# Side-chain swaps in a nanobody against Sm D2

The target is small nuclear ribonucleoprotein Sm D2 from Lotharella, possibly one domain of it: MDDNNSKFGSGPFILLKKSLTASAKIYVLTNDHHKFTGYLRSFDKHCNLIIENVTEIWHEKKKNNKKIITKEKYSPIIFLRGDTIIIVSKFHAN

The starting binder is a nanobody (VHH) of 125 residues: QVQLVESGGGSVQAGGSLRLSCAASGRTSSIQAMAWFRQAPGKERENVAVIVGFGGVTYYAESVKGRFTISRDNAKNTVYLQMNSLKPEDTAVYYCAAASGPIRSLTEASDYDYWGQGTQVTVSS

Predicted complex (target, then binder):
Amino acid sequence: MDDNNSKFGSGPFILLKKSLTASAKIYVLTNDHHKFTGYLRSFDKHCNLIIENVTEIWHEKKKNNKKIITKEKYSPIIFLRGDTIIIVSKFHAN
Amino acid sequence: QVQLVESGGGSVQAGGSLRLSCAASGRTSSIQAMAWFRQAPGKERENVAVIVGFGGVTYYAESVKGRFTISRDNAKNTVYLQMNSLKPEDTAVYYCAAASGPIRSLTEASDYDYWGQGTQVTVSS
């Protein structure tokens, strides 16, 4: 079984094509554990993604008290390299 | 490495047009996105327009939508910014930028690896 997170592009092309056609919101998890949600504008054969109206969420630890802080950033348009992607899914998957 | 050279800046009256060019040379096959930024005196550098190397995707800052058009001539490795209906508020130094490394935000200057020297655009009322 392939558990390497460096593998990308081959599995999610059907989902990406459907999401692009439907203008559906997608969810992306990257290997630095950042989470992105937004609307897919384009992708290529390497699973590089262009996503619009993106919310990025990640967590940081404060070193003094081990408290986890949730960070959030909005970007009007982003480029994500396919080799950084762990998971792509529909944002509203039940 | 990549070198970027802008041209086409100058002075024009409000309502006029200018076309900026950005010629890229060097290892241009590594470029994933190119953009125009601008910086007015006393202000931070801001994104104006973006063009991505795949899918033909473009993006425009709200302040220039409908007036500016970014385009690319792949045979010449040149990106253009057609600026129509210019306003005094468009006065700035315009910079061409290119990204080849890991990028996240296409609208943030810190994600672009290569920069031109800038070209002055002045719009008088």

The site lies mostly on the target's strands. One stretch runs from R41 to I50, another from K73 to R81, and T30, D32, F36 and T84 lie nearby. At the start, the binder's CDR1 touches target F79 through Q32, while CDR2 sets V52, F54 and Y59 against a surface that includes target I50, P76, I77 and F79. In CDR3, the backbones of R104 and L106 hydrogen-bond to those of target F79 and I77, and the side chains of R104 and E108 form salt bridges with target D32 and K73.

Residues are numbered sequentially along each chain, not by an antibody scheme. All structures and binding effects here are model predictions, not experimental findings. Each round swaps binder residues in the parent, meaning the best design so far, and compares the result with it.

## Round 1: Q32I

Q32I, in CDR1, is predicted to improve binding. Both the glutamine and the isoleucine rest against target F79, and the binder's T107 picks up a contact with target P76. A hydrocarbon side chain is probably a better neighbour for the phenyl ring than a polar amide that prefers water. The Q32I design becomes the parent.

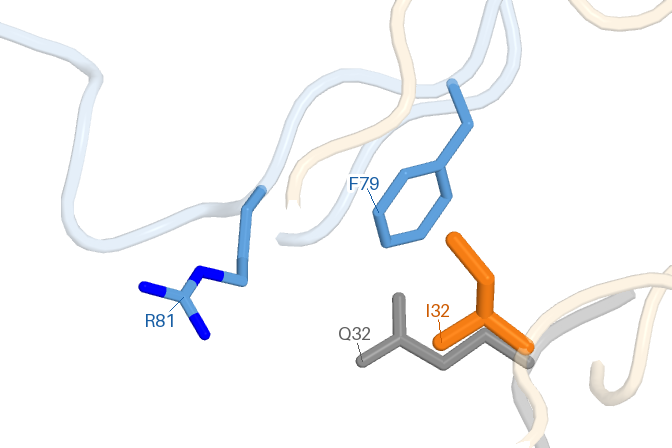
Q32I beside target F79 and R81, with the old side chain in gray, the new one in orange and target residues in blue. The close-ups each come from a single predicted structure, whose polar contacts are dashed; the description keeps to bonds found in a majority of the models.

## Round 2: Y59S

With Y59S in CDR2, computed binding goes down. The tyrosine lies across target P76 and I77, whereas serine reaches only I77. The binder's V57 gains a contact with target I50, but this apparently does not make up for losing a flat ring against the proline. Y59 stays.

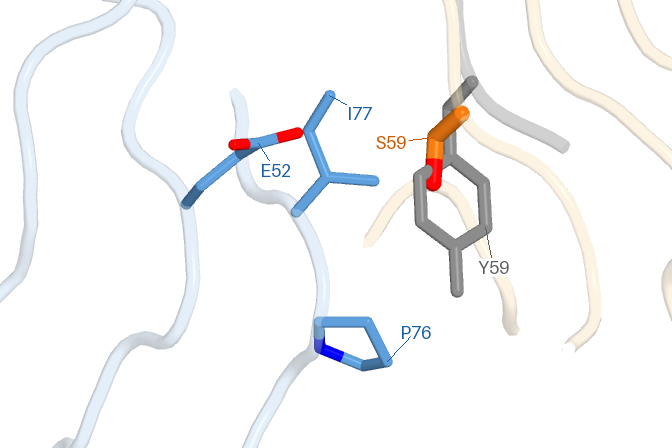
Y59S with target E52, P76 and I77.

## Round 3: L106V + E108Y

The CDR3 pair L106V + E108Y is predicted to impair binding severely. V106 keeps the backbone hydrogen bond and side-chain contact with target I77, but loses leucine's contacts with I78 and F79. Y108 gives up the salt bridge to target K73, instead lying against that lysine and hydrogen-bonding to the backbone of Y74.

CDR2 also shifts: V52 and V57 gain target F79 and I50 respectively, and F54 loses target D44. Lost hydrophobic contact and lost charge pairing could both contribute, and this round cannot separate them. Neither swap is kept.

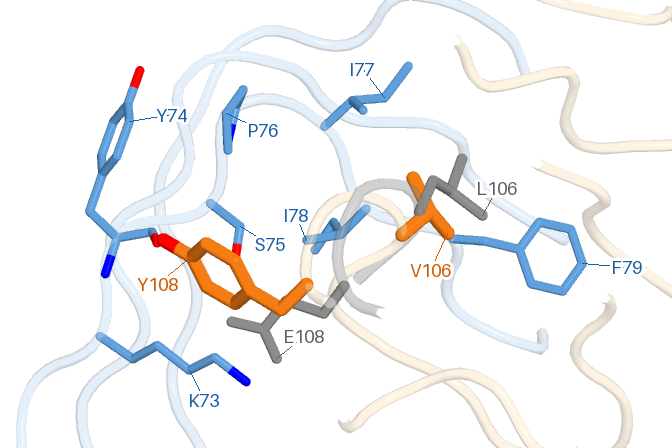
L106V + E108Y along the target stretch from K73 to F79.

## Round 4: L106F

The L106F variant is predicted to bind far more weakly. Leucine fits against target I77, I78 and F79, while the phenylalanine variant has no reliable modelled placement, so its contacts cannot be read. A rigid ring may be too bulky this close to the paired backbones. The parent keeps L106.

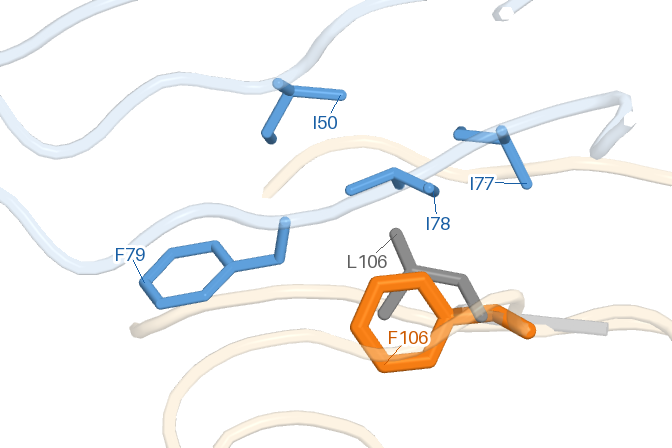
L106F near target I50, I77, I78 and F79.

## Round 5: V52T + F54I

Computed binding goes up with V52T + F54I, both in CDR2. Threonine has nearly the shape of valine and stays on target I50. I54 retains phenylalanine's contacts with target F43, D44, N48 and I50, lets go of S42 and F79, and adds L49. The binder's V57 also comes against target I50.

The smaller aliphatic side chain may settle more closely onto these strands than the ring does, though the gain belongs to the pair and cannot be assigned to either swap. Both pass into the new parent.

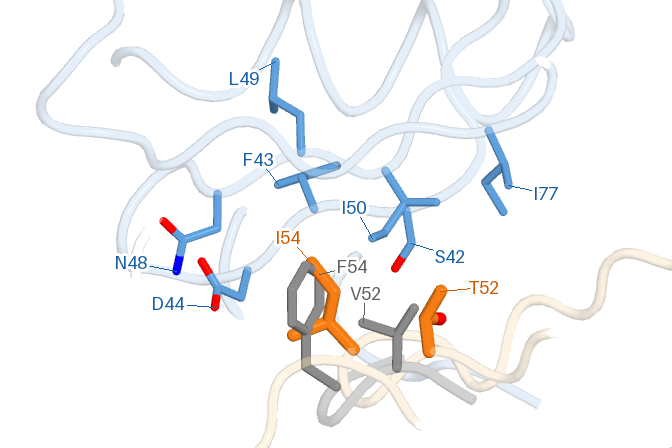
V52T + F54I against target S42, F43, D44, N48, L49, I50 and I77.

## Round 6: L106I

L106I sends computed binding sharply down. Isoleucine touches only target I77, and both the backbone hydrogen bond to I77 and the contacts with I78 and F79 disappear. The binder's I54 also loses target F43.

Leucine and isoleucine are isomers, so this looks like a matter of shape. Isoleucine branches right beside the backbone, as valine does, and neither reaches I78 or F79 from this position. The swap is dropped.

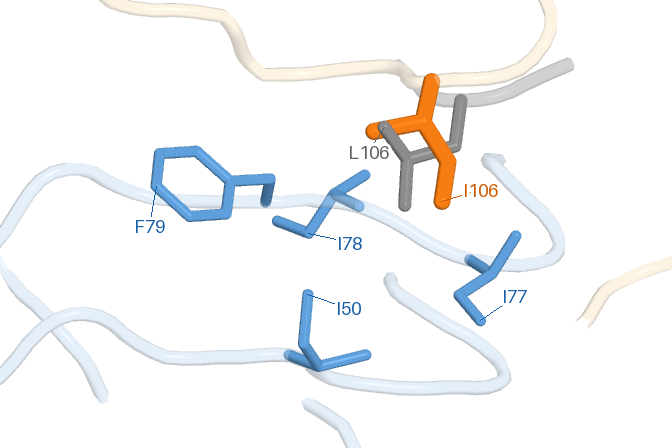
L106I with target I50, I77, I78 and F79.

## Round 7: R104V

R104V, in CDR3, is predicted to bind more tightly than the parent. The arginine forms salt bridges with target D32 and E56 and leans on F36. Valine loses all of these and keeps only the backbone hydrogen bond to target F79.

The contacts alone do not explain the gain. Exposed salt bridges can be worth little once the costs of shedding water and fixing a long side chain are paid, and a compact, beta-branched residue may favor the extended backbone that pairs with the target strand. V104 is carried forward.

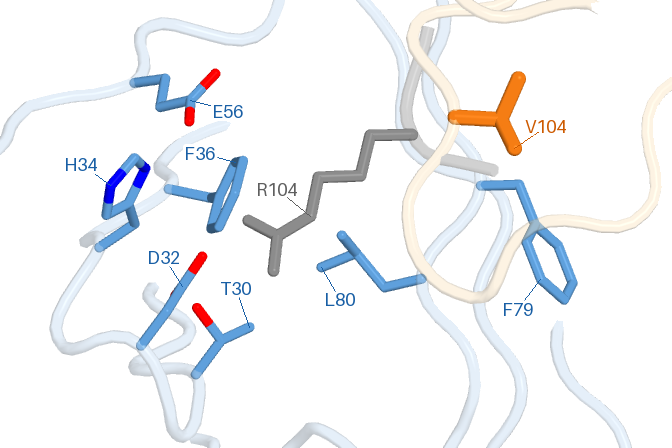
R104V among target T30, D32, H34, F36, E56, F79 and L80.

## Round 8: I32Y + T107Y

I32Y + T107Y, spanning CDR1 and CDR3, is predicted to impair binding greatly. Y32 still touches target F79 and extends to R81, and Y107 sits on target P76 as the threonine does. No contact is lost, so the contacts leave this drop unexplained. Either ring might crowd its surroundings, but the two are not tested apart. The parent is unchanged.

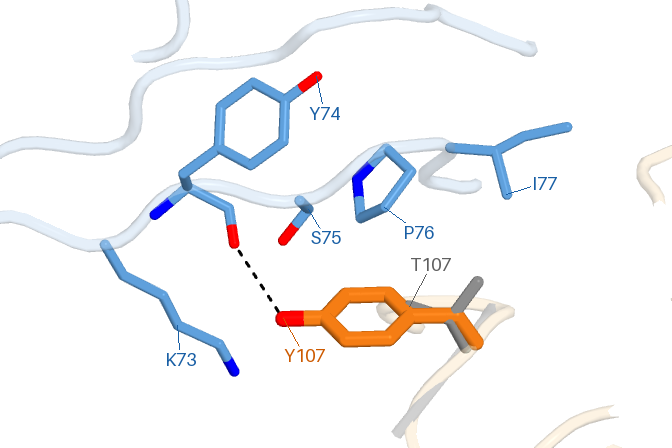
T107Y beside the target stretch from K73 to I77.

## Round 9: P102N

P102N in CDR3 leaves computed binding about level. Like proline, asparagine lies against target R81 and makes a backbone hydrogen bond with it. The binder's I103 and V104 gain contacts with target F36 and F79 respectively, to no clear benefit. The backbone bond apparently does not depend on proline's ring. P102 remains in the parent.

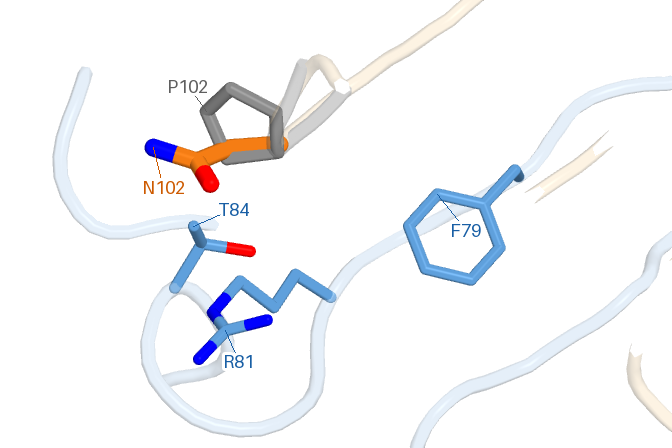
P102N near target F79, R81 and T84.

## Round 10: V104I

The V104I design is predicted to bind more weakly. Isoleucine keeps the backbone bond to target F79 and adds contacts with F36 and I78. Other binder residues give ground, however: P102 loses its backbone bond to target R81, I103 loses target L80, and I54 loses target L49.

Both arginine and isoleucine reach F36 from here, and each fares worse than valine in its comparison, which suggests that extra reach is not rewarded. Here the added bulk may nudge the loop off its seat. V104 stays.

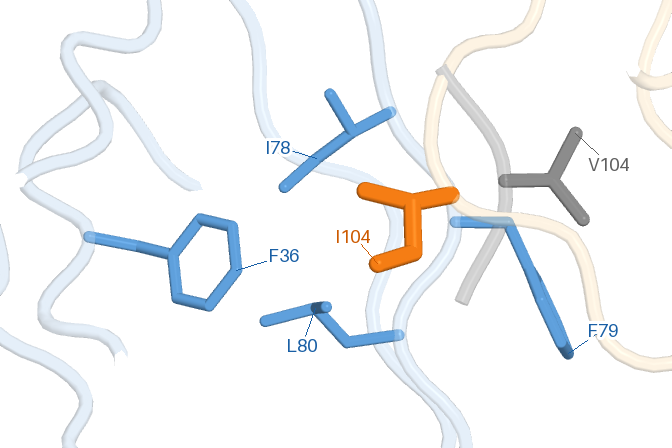
V104I with target F36, I78, F79 and L80.

## Round 11: Y59W

Y59W is predicted to make little difference to binding. Tryptophan covers target P76 and I77 just as tyrosine does, and the binder's V104 gains a contact with target F79. Set beside the serine result, this suggests that an aromatic face is what counts, with nothing gained from a larger one. The parent retains Y59.

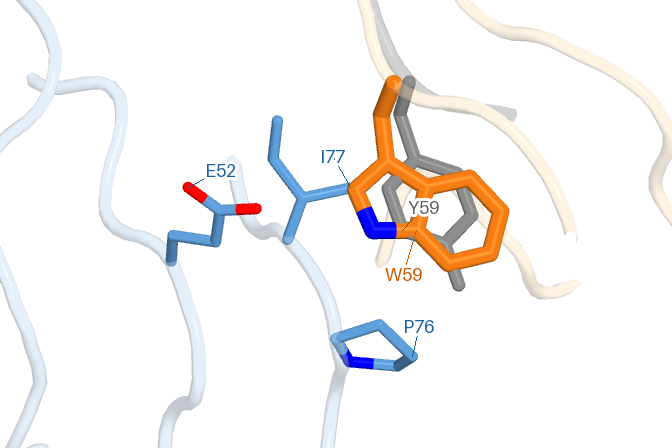
Y59W beside target E52, P76 and I77.

## Round 12: P102G

Computed binding holds roughly steady with P102G. Glycine has no side chain to lay on target R81, yet the backbone hydrogen bond to that residue survives, and the binder's V104 again touches target F79. The proline side chain therefore seems to add little. With no gain, the swap is not adopted.

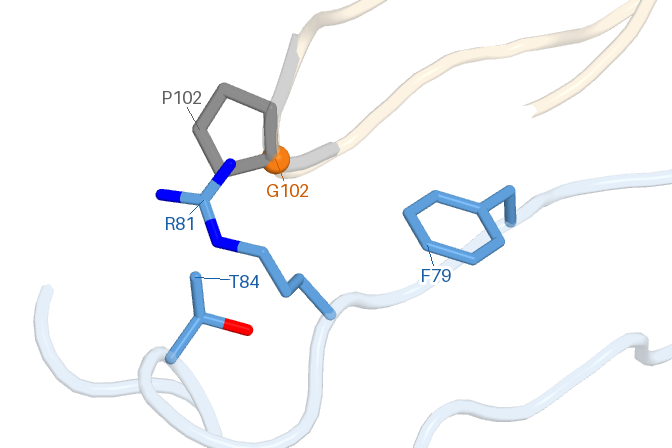
P102G with target F79, R81 and T84.

## Round 13: I32V + L106Y

With I32V + L106Y, computed binding falls steeply. In the parent, I32 touches target F79 and L106 spans target I77 to F79, but the variant's position on the target is too uncertain to assign new contacts. The earlier phenylalanine result casts suspicion on the ring at 106, although this pair does not isolate it. Both swaps are discarded.

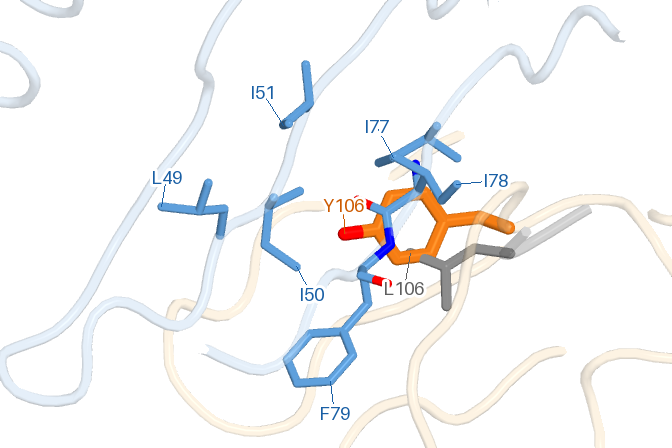
L106Y, with the variant laid onto the parent's pose, near target L49, I50, I51, I77, I78 and F79.

## Round 14: P102W

The P102W variant is predicted to bind about as well as the parent. Tryptophan preserves the backbone bond and side-chain contact with target R81 and also reaches T84. The binder's I103 and V104 pick up target F36 and F79 respectively. Since glycine and tryptophan fare alike, this side chain probably has room around it and contributes little. The parent stands.

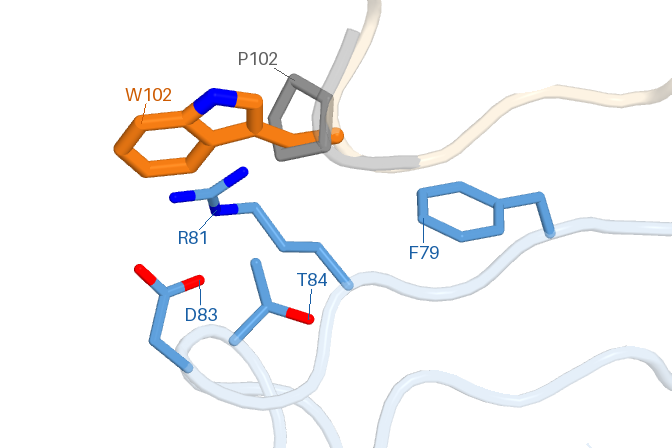
P102W next to target F79, R81, D83 and T84.

## Round 15: Y59K

Y59K is predicted to impair binding heavily. The tyrosine's cover over target P76 and I77 is replaced by a flexible, charged chain, and the model finds no dependable way to dock the variant. A poor match between lysine and this nonpolar patch would fit the pattern so far, in which the aromatic residues do better than serine. Y59 is retained.

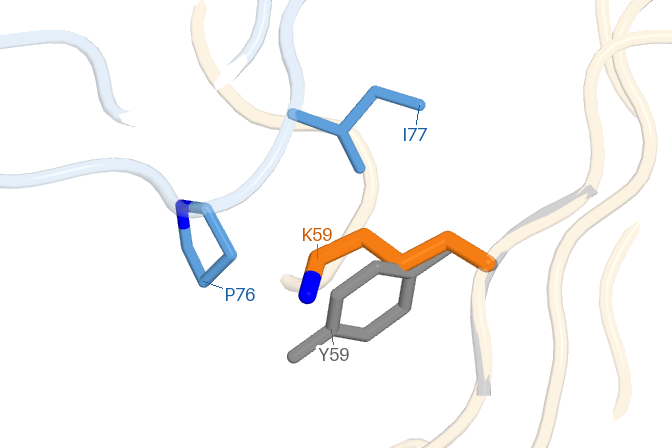
Y59K, with the variant laid onto the parent's pose, beside target P76 and I77.

## Round 16: L106Y

On its own, L106Y is predicted to bind much more weakly. As with phenylalanine, no trustworthy arrangement emerges to replace leucine's fit against target I77, I78 and F79. This swap is thus enough to cause a large drop without I32V, whose own effect remains unknown. The position seems to need leucine's particular reach and branching, and L106 stays.

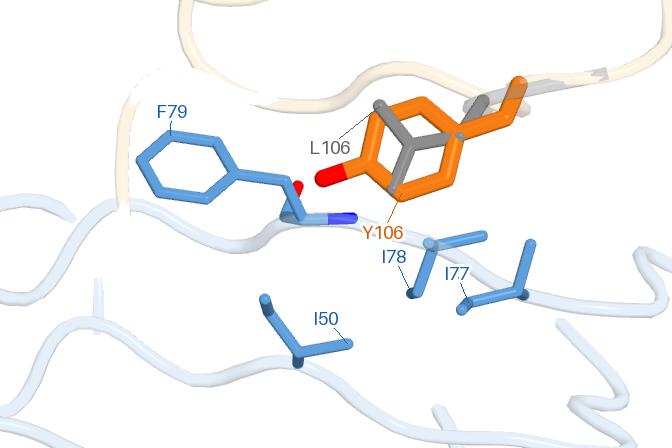
L106Y among target I50, I77, I78 and F79.

## Round 17: P102I + S105Q

The CDR3 pair P102I + S105Q leaves predicted binding essentially unchanged. I102 keeps the backbone bond and contact with target R81 and adds T84, which the binder's I103 loses. Q105 maintains serine's hydrogen bond to target S75 and also lies against K73 and I78, while V104 gains target F79. The added contacts bring no net benefit, though opposing effects of the two swaps cannot be excluded. Neither is carried forward.

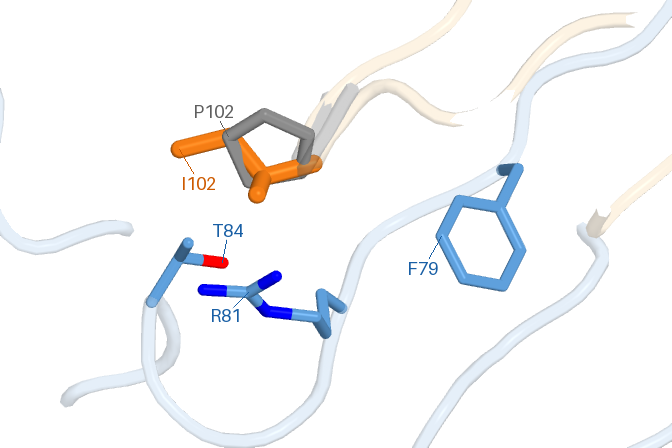
P102I near target F79, R81 and T84.

## Round 18: T52S

With T52S in CDR2, computed binding stays much the same. Serine touches target I50 as threonine does. Around it, the binder's I54 trades target D44 and L49 for S42 and F79, and T58 makes a backbone hydrogen bond with target R41. The loop appears able to adjust to the missing methyl group at little cost. The parent keeps T52.

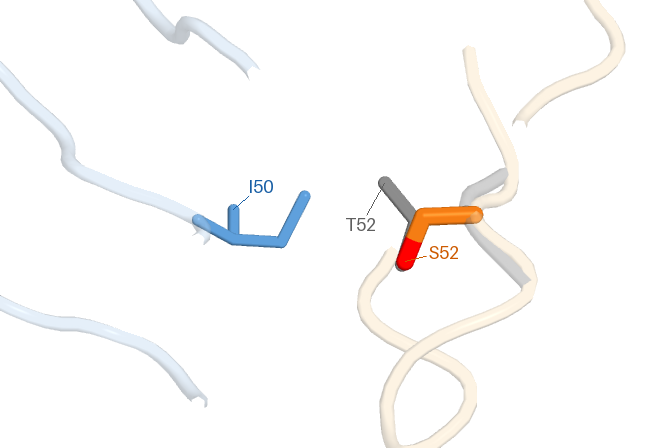
T52S beside target I50.

## Round 19: I32F + I103F

I32F + I103F, in CDR1 and CDR3, is predicted to impair binding. F32 stays on target F79. At 103, isoleucine touches target T30, L80 and T84, whereas phenylalanine keeps L80 but turns toward F36 and I78. Leaving T30 and T84 may be costly, or the ring at 32 may fit poorly; the round does not distinguish these. Both swaps are set aside.

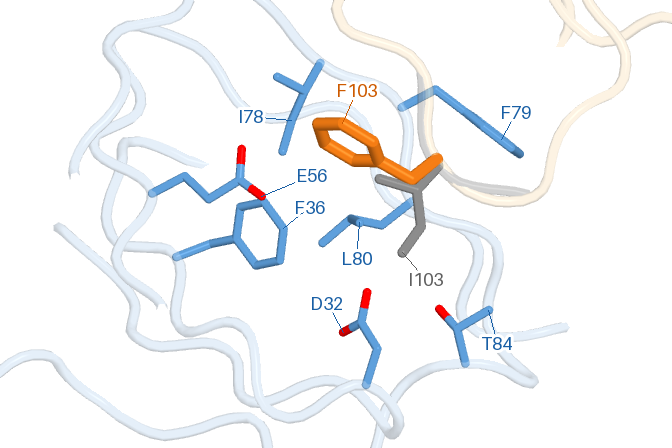
I103F among target D32, F36, E56, I78, F79, L80 and T84.

## The resulting design

The best design overall is the parent established in round 7, carrying Q32I + V52T + F54I + R104V. It is predicted to bind far more tightly than the starting nanobody, and its interface is modelled with confidence.

Its sequence is: QVQLVESGGGSVQAGGSLRLSCAASGRTSSIIAMAWFRQAPGKERENVAVITGIGGVTYYAESVKGRFTISRDNAKNTVYLQMNSLKPEDTAVYYCAAASGPIVSLTEASDYDYWGQGTQVTVSS

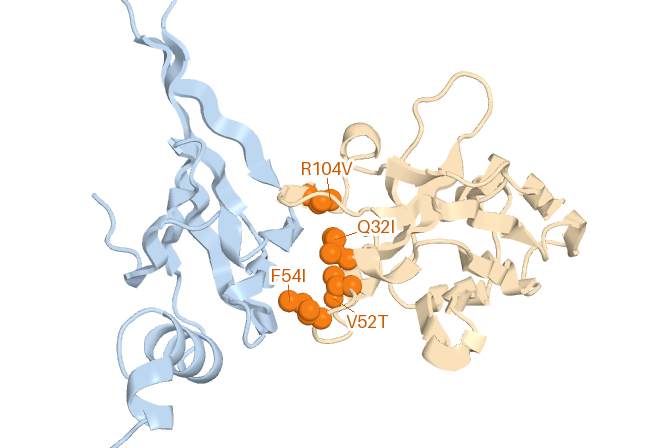
The whole final complex, with the target in pale blue, the binder in pale orange and the side chains that differ from the start as orange spheres.

## What this target wants from a binder

The predictions favor a CDR3 that runs along the target's strand, with backbone hydrogen bonds from binder positions 102, 104 and 106 to target R81, F79 and I77. Position 106 is the most demanding of those explored. Leucine spans target I77, I78 and F79, and every replacement tried comes with a large predicted loss, although valine appears only in a pair. At 104, compact valine is favored over both arginine and isoleucine. I103 covers target T30, L80 and T84, with S105 and T107 meeting target S75 and P76.

Beyond CDR3, the predictions favor isoleucine over glutamine at binder position 32, against target F79, and an aromatic residue at 59, over target P76 and I77. T52 and I54 are favored as a pair on the surface around target I50, with serine also tolerated at 52. Position 102 accepts side chains from glycine to tryptophan, all of which preserve its backbone bond.

The changes to avoid, by these predictions, are rings or beta-branched residues at 106, serine or lysine at 59, and enlarging V104. The aromatic pairs at 32 and 107 and at 32 and 103 are also disfavored. Added contacts and salt bridges are unreliable guides on this surface, where predicted binding seems to depend more on well-fitted nonpolar side chains that leave the backbone pairing intact.